A tryptophan in a loop, with a tyrosine close by, offers an aromatic patch in a site otherwise rich in acidic side chains. The site belongs to the target, an ankyrin repeat domain-containing protein from Flavobacteriaceae, and the binder is a helical miniprotein of 84 residues. None of the binders described here has been made or assayed, so every structure and every effect on binding is a prediction.

Target sequence: MSKLKEFTEAYDSLFKLVASHDTSPDDEPWFFEEVNKLIIKHGNEVAIKFAQNEKWPEYTFELLVKSGLREIPKETLLSYLQTDNEDNMYCTAFALAACGYQEGFDILKAFANQSHPLSKNTHPIADILPDLEYIQDDRTKEIKDLCEEYL

Starting binder sequence: MARPLTEAELEHLEDRFEEMKESVKEGGNEAFVSRFIKRLKAFYDMVEDEEQRERIEAIAEEVHDTLSRYGLTKLRPLFLFLFR

A model of the two together, with the target as the first chain:
Amino acid sequence: MSKLKEFTEAYDSLFKLVASHDTSPDDEPWFFEEVNKLIIKHGNEVAIKFAQNEKWPEYTFELLVKSGLREIPKETLLSYLQTDNEDNMYCTAFALAACGYQEGFDILKAFANQSHPLSKNTHPIADILPDLEYIQDDRTKEIKDLCEEYL
Amino acid sequence: MARPLTEAELEHLEDRFEEMKESVKEGGNEAFVSRFIKRLKAFYDMVEDEEQRERIEAIAEEVHDTLSRYGLTKLRPLFLFLFR
């Protein structure tokens, strides 16, 4: 409880700090770096519990993996695939892929080639391609190629 | 890969913008809003056409105002990429 509360308050403070001034291109990398420090300080389990308690867990997991979190149990992330929301599905698939789980790469590929039932509103070049830079895995190559063939 | 947005891309962007505004009124889905803002930034970086860039900037301003009005300050969209 107190570790989770500390993480939550620190996370919220970082976000509010960025939101309190004129934005700059450096704010996003800075935010992810500061969140990485919180993950290291409090541990992976606290960060995972934080995301699970957020109103939008799927989006929070995306932010955490972009901040460097990787050791998330597969089953924890798989539970969020039980959704009919395109954006929640994408965020969950991205987090799965960032953690190295094949299920995430399969879904991202299906979004990239527009074959997934929930991918109707995804623009592969604008929505997927930039995110692939956060995933250090050879399986992103095919997904990148599919995104670049869009249009 | 600088190019103008196609007619279909513009129409879809405008439709998604209206959908985003309706979503925010009902509490907003942060994944949706974040992905919409990411698309705005990606399109802005891709487009050289001044009219399309101005429209994207106007949408980004309205997104910022809408999020502020409905208290969604936790969204990454506040990195809204002031297109200055």

In the starting model, binder helix 2 runs from the target's aromatic pair, Trp56 and Tyr59, to its His123 and Ala126. Along the way, the binder's Arg35, Lys38 and Arg39 form salt bridges with target carboxylates, while helices 1 and 4 supply further contacts. Each variant is built on and compared with the template, meaning the best design so far, which is initially the starting binder.

The first variant combines E9Q and H12S in helix 1, and it scores below the template. Binder Glu9 lies against target His123 and hydrogen-bonds to it, whereas glutamine only grazes it. The short serine at position 12 loses the contact that histidine makes with target Asn121. Binder Met46 gains a contact with target Ile125, apparently too little to compensate. Either mutation could be responsible, and neither is kept.

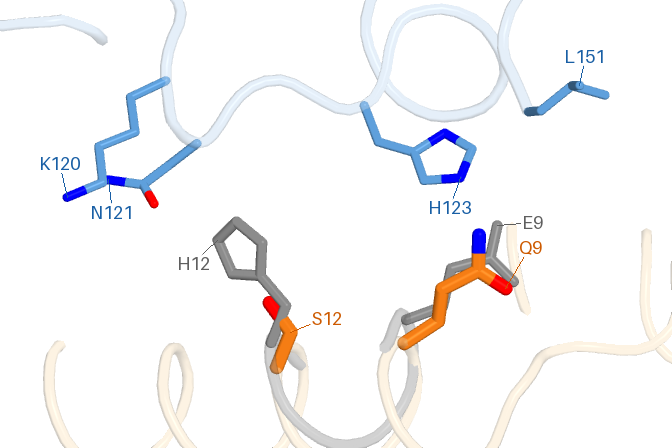
E9Q and H12S near target Asn121, His123 and Leu151, with old side chains in gray, new ones in orange and target residues in blue. Only one of the repeated predictions is pictured each time, with dashes for its possible hydrogen bonds; the discussion ignores those that don't recur across predictions.

R16Y, also in helix 1, is predicted to be harmful. Binder Arg16 forms a salt bridge with target Asp87 and rests on target Asn121, but the uncharged tyrosine merely brushes Asp87. Losing these interactions probably outweighs the gains elsewhere, which include a salt bridge from binder Arg35 to target Glu86. The template stands.

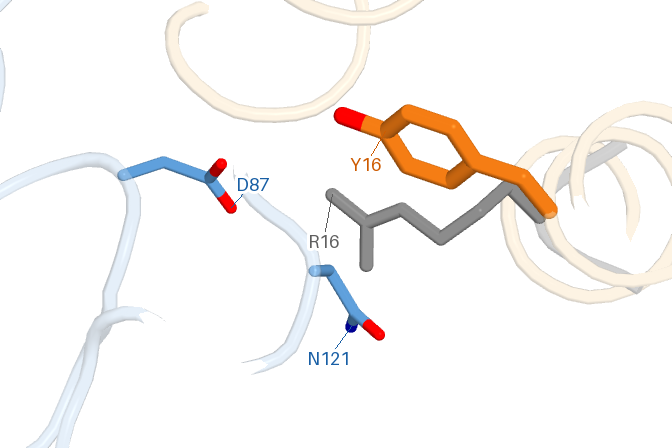
R16Y beside target Asp87 and Asn121.

R3L, in the binder's N-terminal loop, is expected to hurt. Arginine and leucine both make only glancing contact with target Leu151, yet in the variant the binder's Glu9 and His12 no longer sit snugly against target His123 and Asn121. The mutation may therefore act indirectly, through the seating of helix 1, and it is dropped.

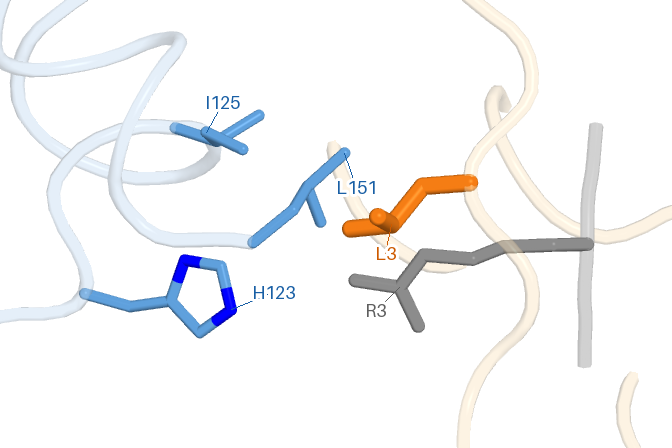
R3L with target His123, Ile125 and Leu151.

E30M, at the start of helix 2, scores above the template. The partners are the same before and after, target Trp56 and Tyr59, so the likely explanation lies in the chemistry of the contact. A glutamate held against aromatic rings gives up some water without gaining a countercharge, whereas methionine is nonpolar, flexible and well suited to ring faces. This variant becomes the template.

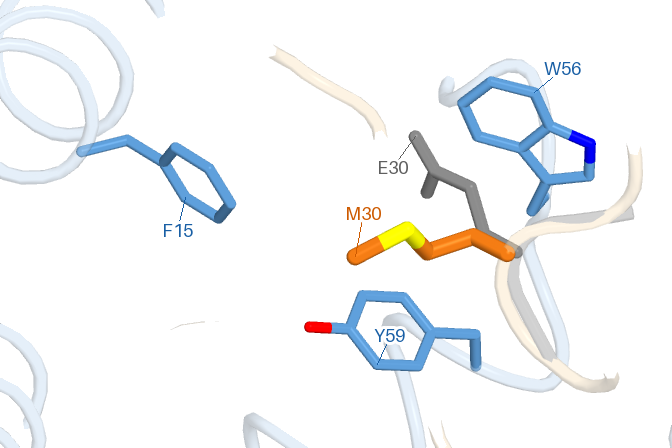
E30M among target Phe15, Trp56 and Tyr59.

Pairing R3K with L80F gives a variant that scores far below the new template. The binder loses its faint contacts from Arg3 to target Leu151 and from Leu80, in helix 4, to target Thr23. Binder Glu9 also stops packing against target His123, although the binder's Arg39 and Met46 pick up contacts. Such modest shifts do not readily explain so large a drop, and both mutations are discarded.

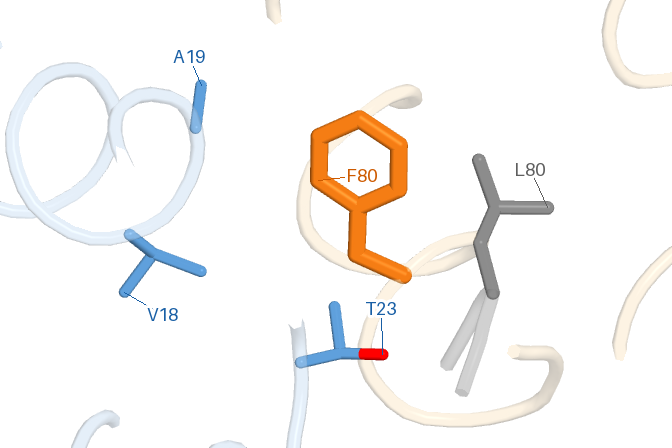
L80F near target Val18, Ala19 and Thr23.

R3P with M30Y is predicted to be very harmful. The binder can no longer be placed reliably on the target, so there are no new contacts to interpret. Proline restricts the backbone, and a rigid tyrosine may fit against target Trp56 and Tyr59 less easily than methionine, but these effects cannot be separated. The template keeps Arg3 and Met30.

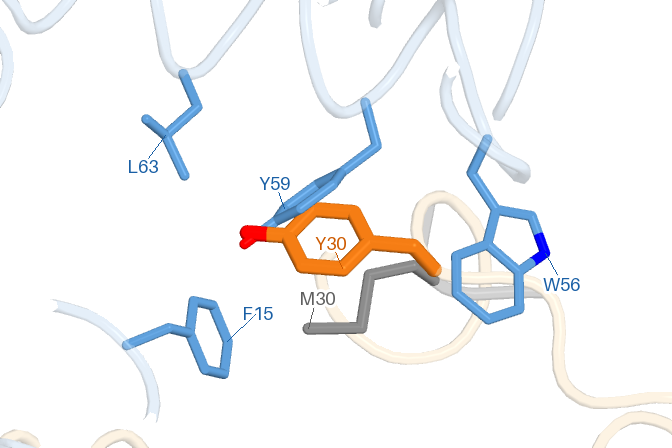
M30Y, with the variant laid onto the template's pose, near target Trp56, Tyr59 and Leu63.

R3K alone scores far below the template, despite preserving the positive charge. The light touch on target Leu151 disappears, as does a salt bridge elsewhere between binder Lys74 and target Asp12. This mutation could thus be enough to account for the earlier result with L80F. Arg3 is retained, though its own sparse contacts do not explain why both leucine and lysine fare worse.

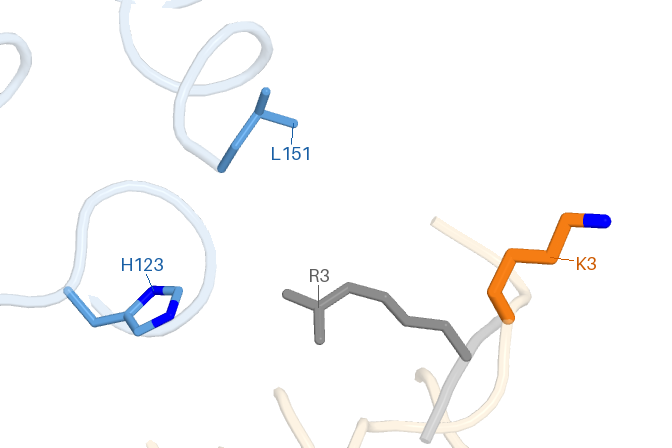
R3K alongside target His123 and Leu151.

Near the C-terminus, L80A and R84Q together are expected to hurt badly. In the template, binder Leu80 only skims target Thr23 and binder Arg84 has no lasting partner on the target, yet the variant has no dependable binding orientation. The contacts leave this result unexplained, and the template is unchanged.

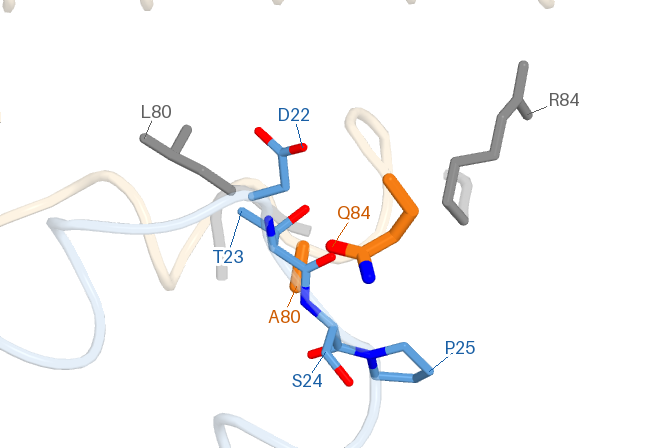
L80A and R84Q, superimposed on the template's pose, with target Asp22, Thr23, Ser24 and Pro25.

The variant carrying R35E and T73S scores far below the template and is set aside. Binder Arg35, in helix 2, forms salt bridges with target Asp87 and Asp127, hydrogen-bonds to target Thr122 and lies against target Tyr90. Binder Thr73 has no persistent target contact. A glutamate at position 35 would face like charges, making it the likelier reason that no trustworthy complex emerges, although the pair does not isolate it.

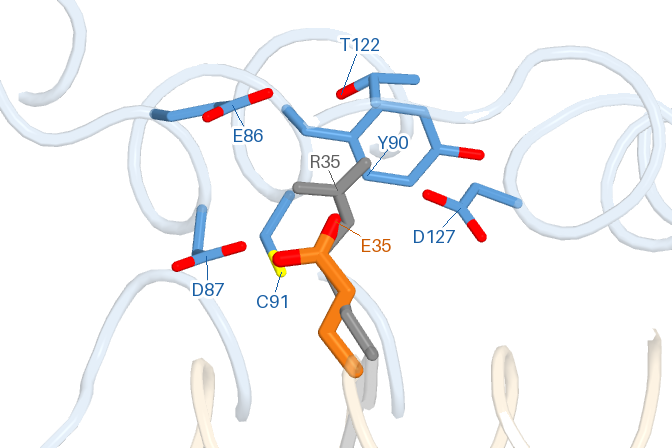
R35E, overlaid on the template's pose, amid target Glu86, Asp87, Tyr90, Thr122 and Asp127.

T73I and F81Y, both in helix 4, are predicted to be harmful together. The isoleucine just reaches target Ala19. Binder Phe81 lies across the target's Thr23, Ser24, Pro25 and Glu28, whereas tyrosine meets Thr23 and Asp27, and binder Lys38 gains a salt bridge with target Asp26. The added hydroxyl may move the ring to a poorer position, but the isoleucine could also contribute. Neither is carried forward.

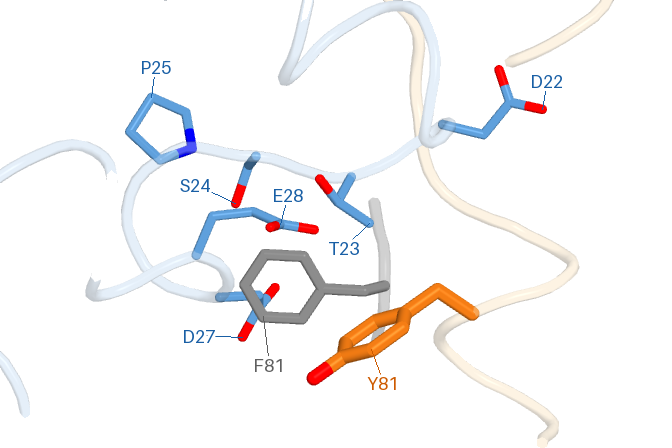
F81Y beside target Thr23, Ser24, Pro25, Asp27 and Glu28.

R76Q with L80I, again in helix 4, is predicted to be harmless, scoring about level with the template. Binder Arg76 in the template rests on target Ala19 and hydrogen-bonds to its backbone, while glutamine only grazes the target's Phe15 and Ala19. Isoleucine gives up the slight contact with target Thr23. These interactions seem to matter little in this setting, but with no gain the template stays.

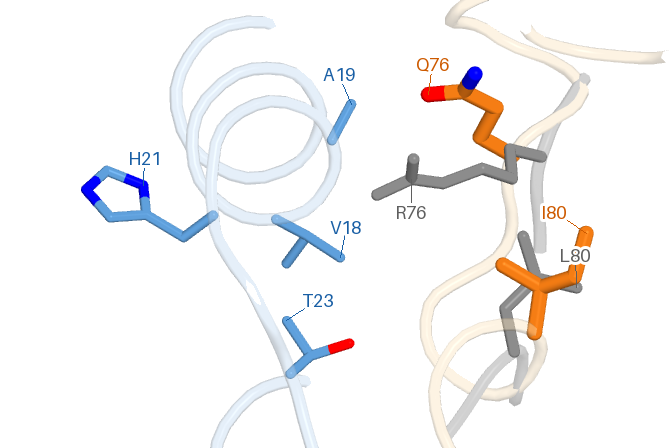
R76Q and L80I near target Val18, Ala19, His21 and Thr23.

In helix 2, the combination of S34G and F43A is expected to hurt greatly. Binder Ser34 sits against target Tyr59, and binder Phe43 covers target His123 and Ala126. Glycine tends to destabilize a helix and alanine removes the aromatic ring, so either could explain why the variant finds no well-defined position on the target. Both are rejected.

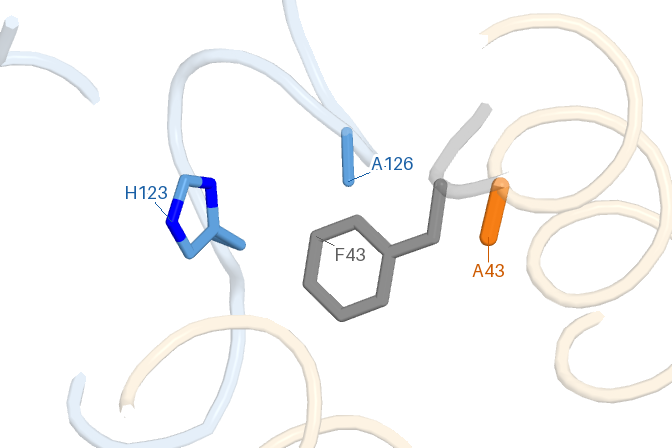
F43A opposite target His123 and Ala126.

R35Y with R39Y scores far below the template. Both binder arginines pair with target Asp127, and Arg39 also donates a hydrogen bond to the backbone of target Asn121. Tyrosines cannot supply the charge, and the variant's placement becomes uncertain. Together with the variant containing R35E, this suggests that the acidic patch favors positive partners, and the arginines stay.

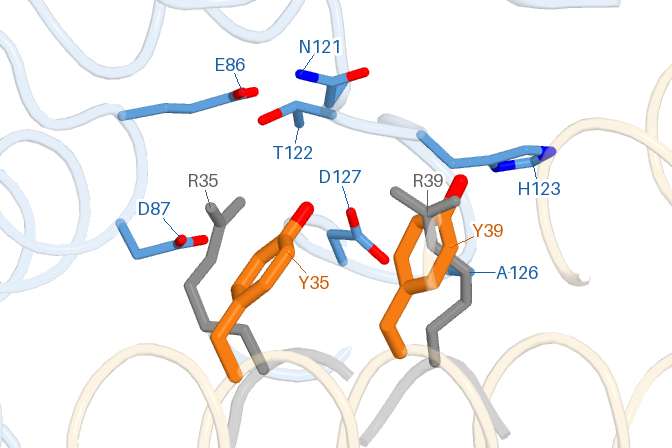
R35Y and R39Y, laid onto the template's pose, with target Asp87, Asn121, Thr122 and Asp127.

R16Q and F43V are predicted to be strongly harmful as a pair, and no reliable complex is obtained. Glutamine cannot reproduce the salt bridge from binder Arg16 to target Asp87. Valine is smaller than phenylalanine and less comfortable in a helix, so it would probably cover target His123 and Ala126 poorly. The blame cannot be apportioned, and the template holds.

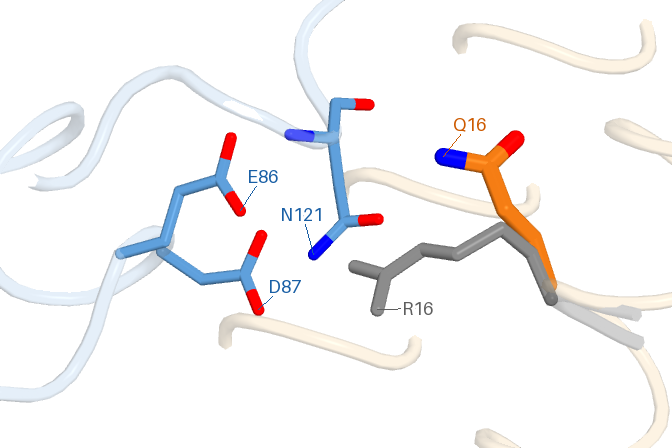
R16Q, superimposed on the template's pose, near target Glu86, Asp87 and Asn121.

With K38Y and F81W, the binder scores far below the template. Binder Lys38 forms salt bridges with target Glu62 and Asp131, though it also lies near the like charge of target Lys66. Tyrosine would remove the attraction along with the repulsion, and tryptophan may be too bulky for the place that binder Phe81 occupies. The variant's pose is too uncertain to check either idea, and it is not kept.

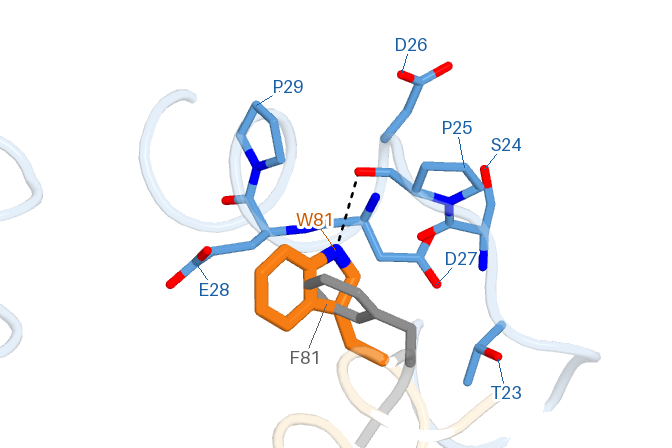
F81W beside the target segment from Thr23 to Pro29.

L78N, in helix 4, is predicted to be harmless but no improvement. Binder Leu78 contacts target Phe31, whereas asparagine lies against target Thr23 and Asp27, and binder Arg76 gains a salt bridge with target Glu28. New polar interactions may roughly repay the lost hydrophobic one. The template is not replaced.

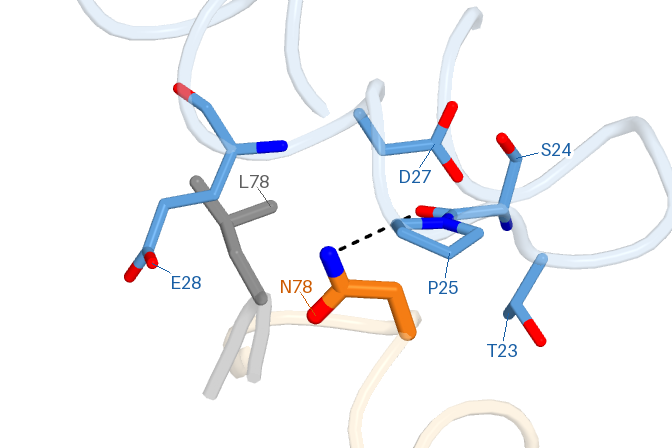
L78N, with the template laid onto the variant's pose, near target Thr23, Asp27 and Glu28.

P77A together with L78V is expected to help. Binder Pro77 has no stable target contact, but alanine nestles against target Phe15 and Val18. Valine at position 78 leaves target Phe31 and only brushes target Phe15 and Tyr59. Meanwhile, binder Phe81 gains contacts with target Val18 and Phe31, and binder Thr73 meets target Lys16.

Removing the proline and shortening its neighbor plausibly lets helix 4 settle onto this nonpolar surface, though neither mutation can be credited alone. The gain comes despite the loss of the salt bridge from binder Arg16 to target Asp87, and of hydrogen bonds from the binder's Gly28 backbone and Asn29 to target Trp56 and Asn88, respectively. Both mutations enter the template.

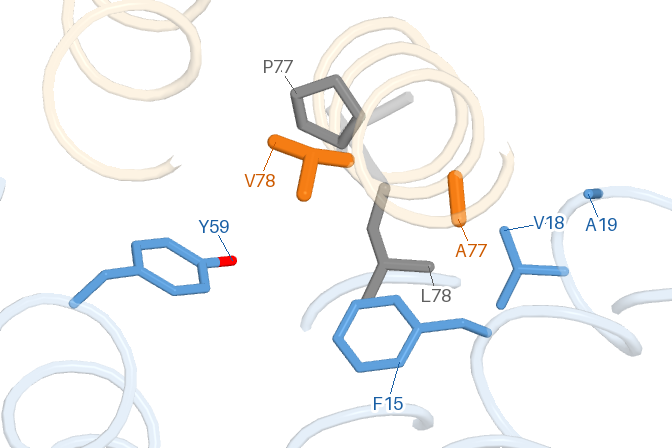
P77A and L78V, with the previous binder laid onto the variant's pose, among target Phe15, Val18, Ala19 and Tyr59.

R16Y, made on this template, is predicted to be harmless, scoring about the same. Arginine and tyrosine both rest on target Asn121. Binder His12 gains a hydrogen bond to that residue and binder Arg39 packs against target His123 and Asp127, while binder Ala31 loses contact with target Asp87. The same mutation is harmful in the starting model, probably because there Arg16 has a salt bridge to lose. A mutation's effect can thus depend on its background; here it brings no advantage and is not adopted.

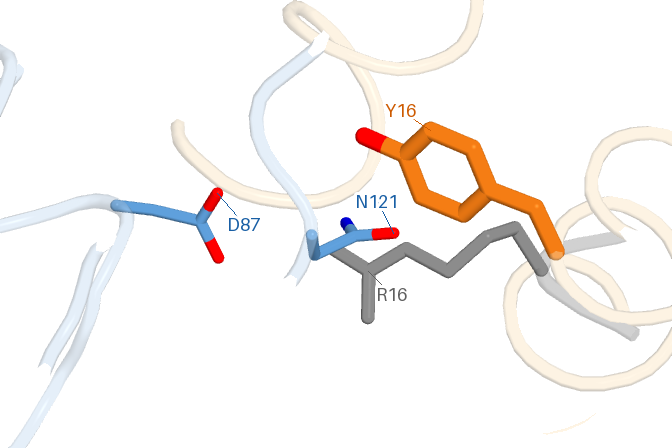
R16Y in the current template, with target Asp87 and Asn121.

The best design therefore carries E30M, P77A and L78V. It scores far above the starting binder, and its interface is predicted with confidence.

Final binder sequence: MARPLTEAELEHLEDRFEEMKESVKEGGNMAFVSRFIKRLKAFYDMVEDEEQRERIEAIAEEVHDTLSRYGLTKLRAVFLFLFR

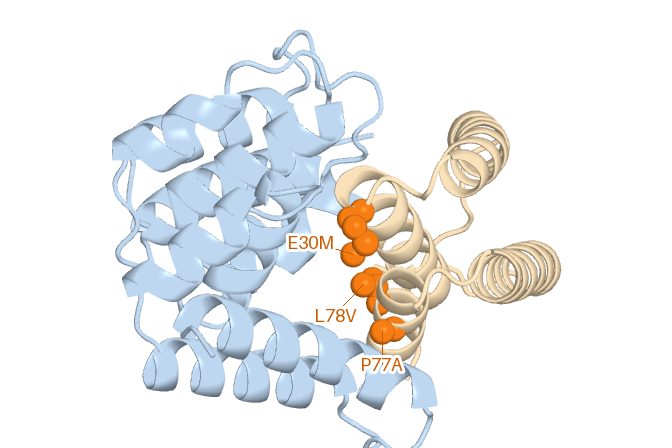
The whole final complex, with the target in pale blue, the binder in pale orange and the side chains changed by E30M, P77A and L78V as orange spheres.

Against this target, the predictions favor a binder whose helix 2 combines nonpolar and positive side chains. Methionine is preferred to glutamate at position 30, against target Trp56 and Tyr59. The binder's Arg35, Lys38 and Arg39 complement target Asp87, Asp127 and Asp131, and its Phe43 covers target His123 and Ala126, although the evidence for these positions comes from paired mutations. On helix 4, the favored arrangement is Ala77 with Val78, with the alanine and binder Phe81 meeting the hydrophobic patch of target Phe15, Val18 and Phe31.

The predictions also favor keeping the binder's polar Glu9 and His12 opposite target His123 and Asn121, and its Arg3, for reasons that remain unclear. Binder position 16 accepts tyrosine in the setting where its salt bridge is already absent. The changes to avoid are those that reverse or remove positive charge at the acidic patch, or that strip side-chain bulk from the binding face of helix 2.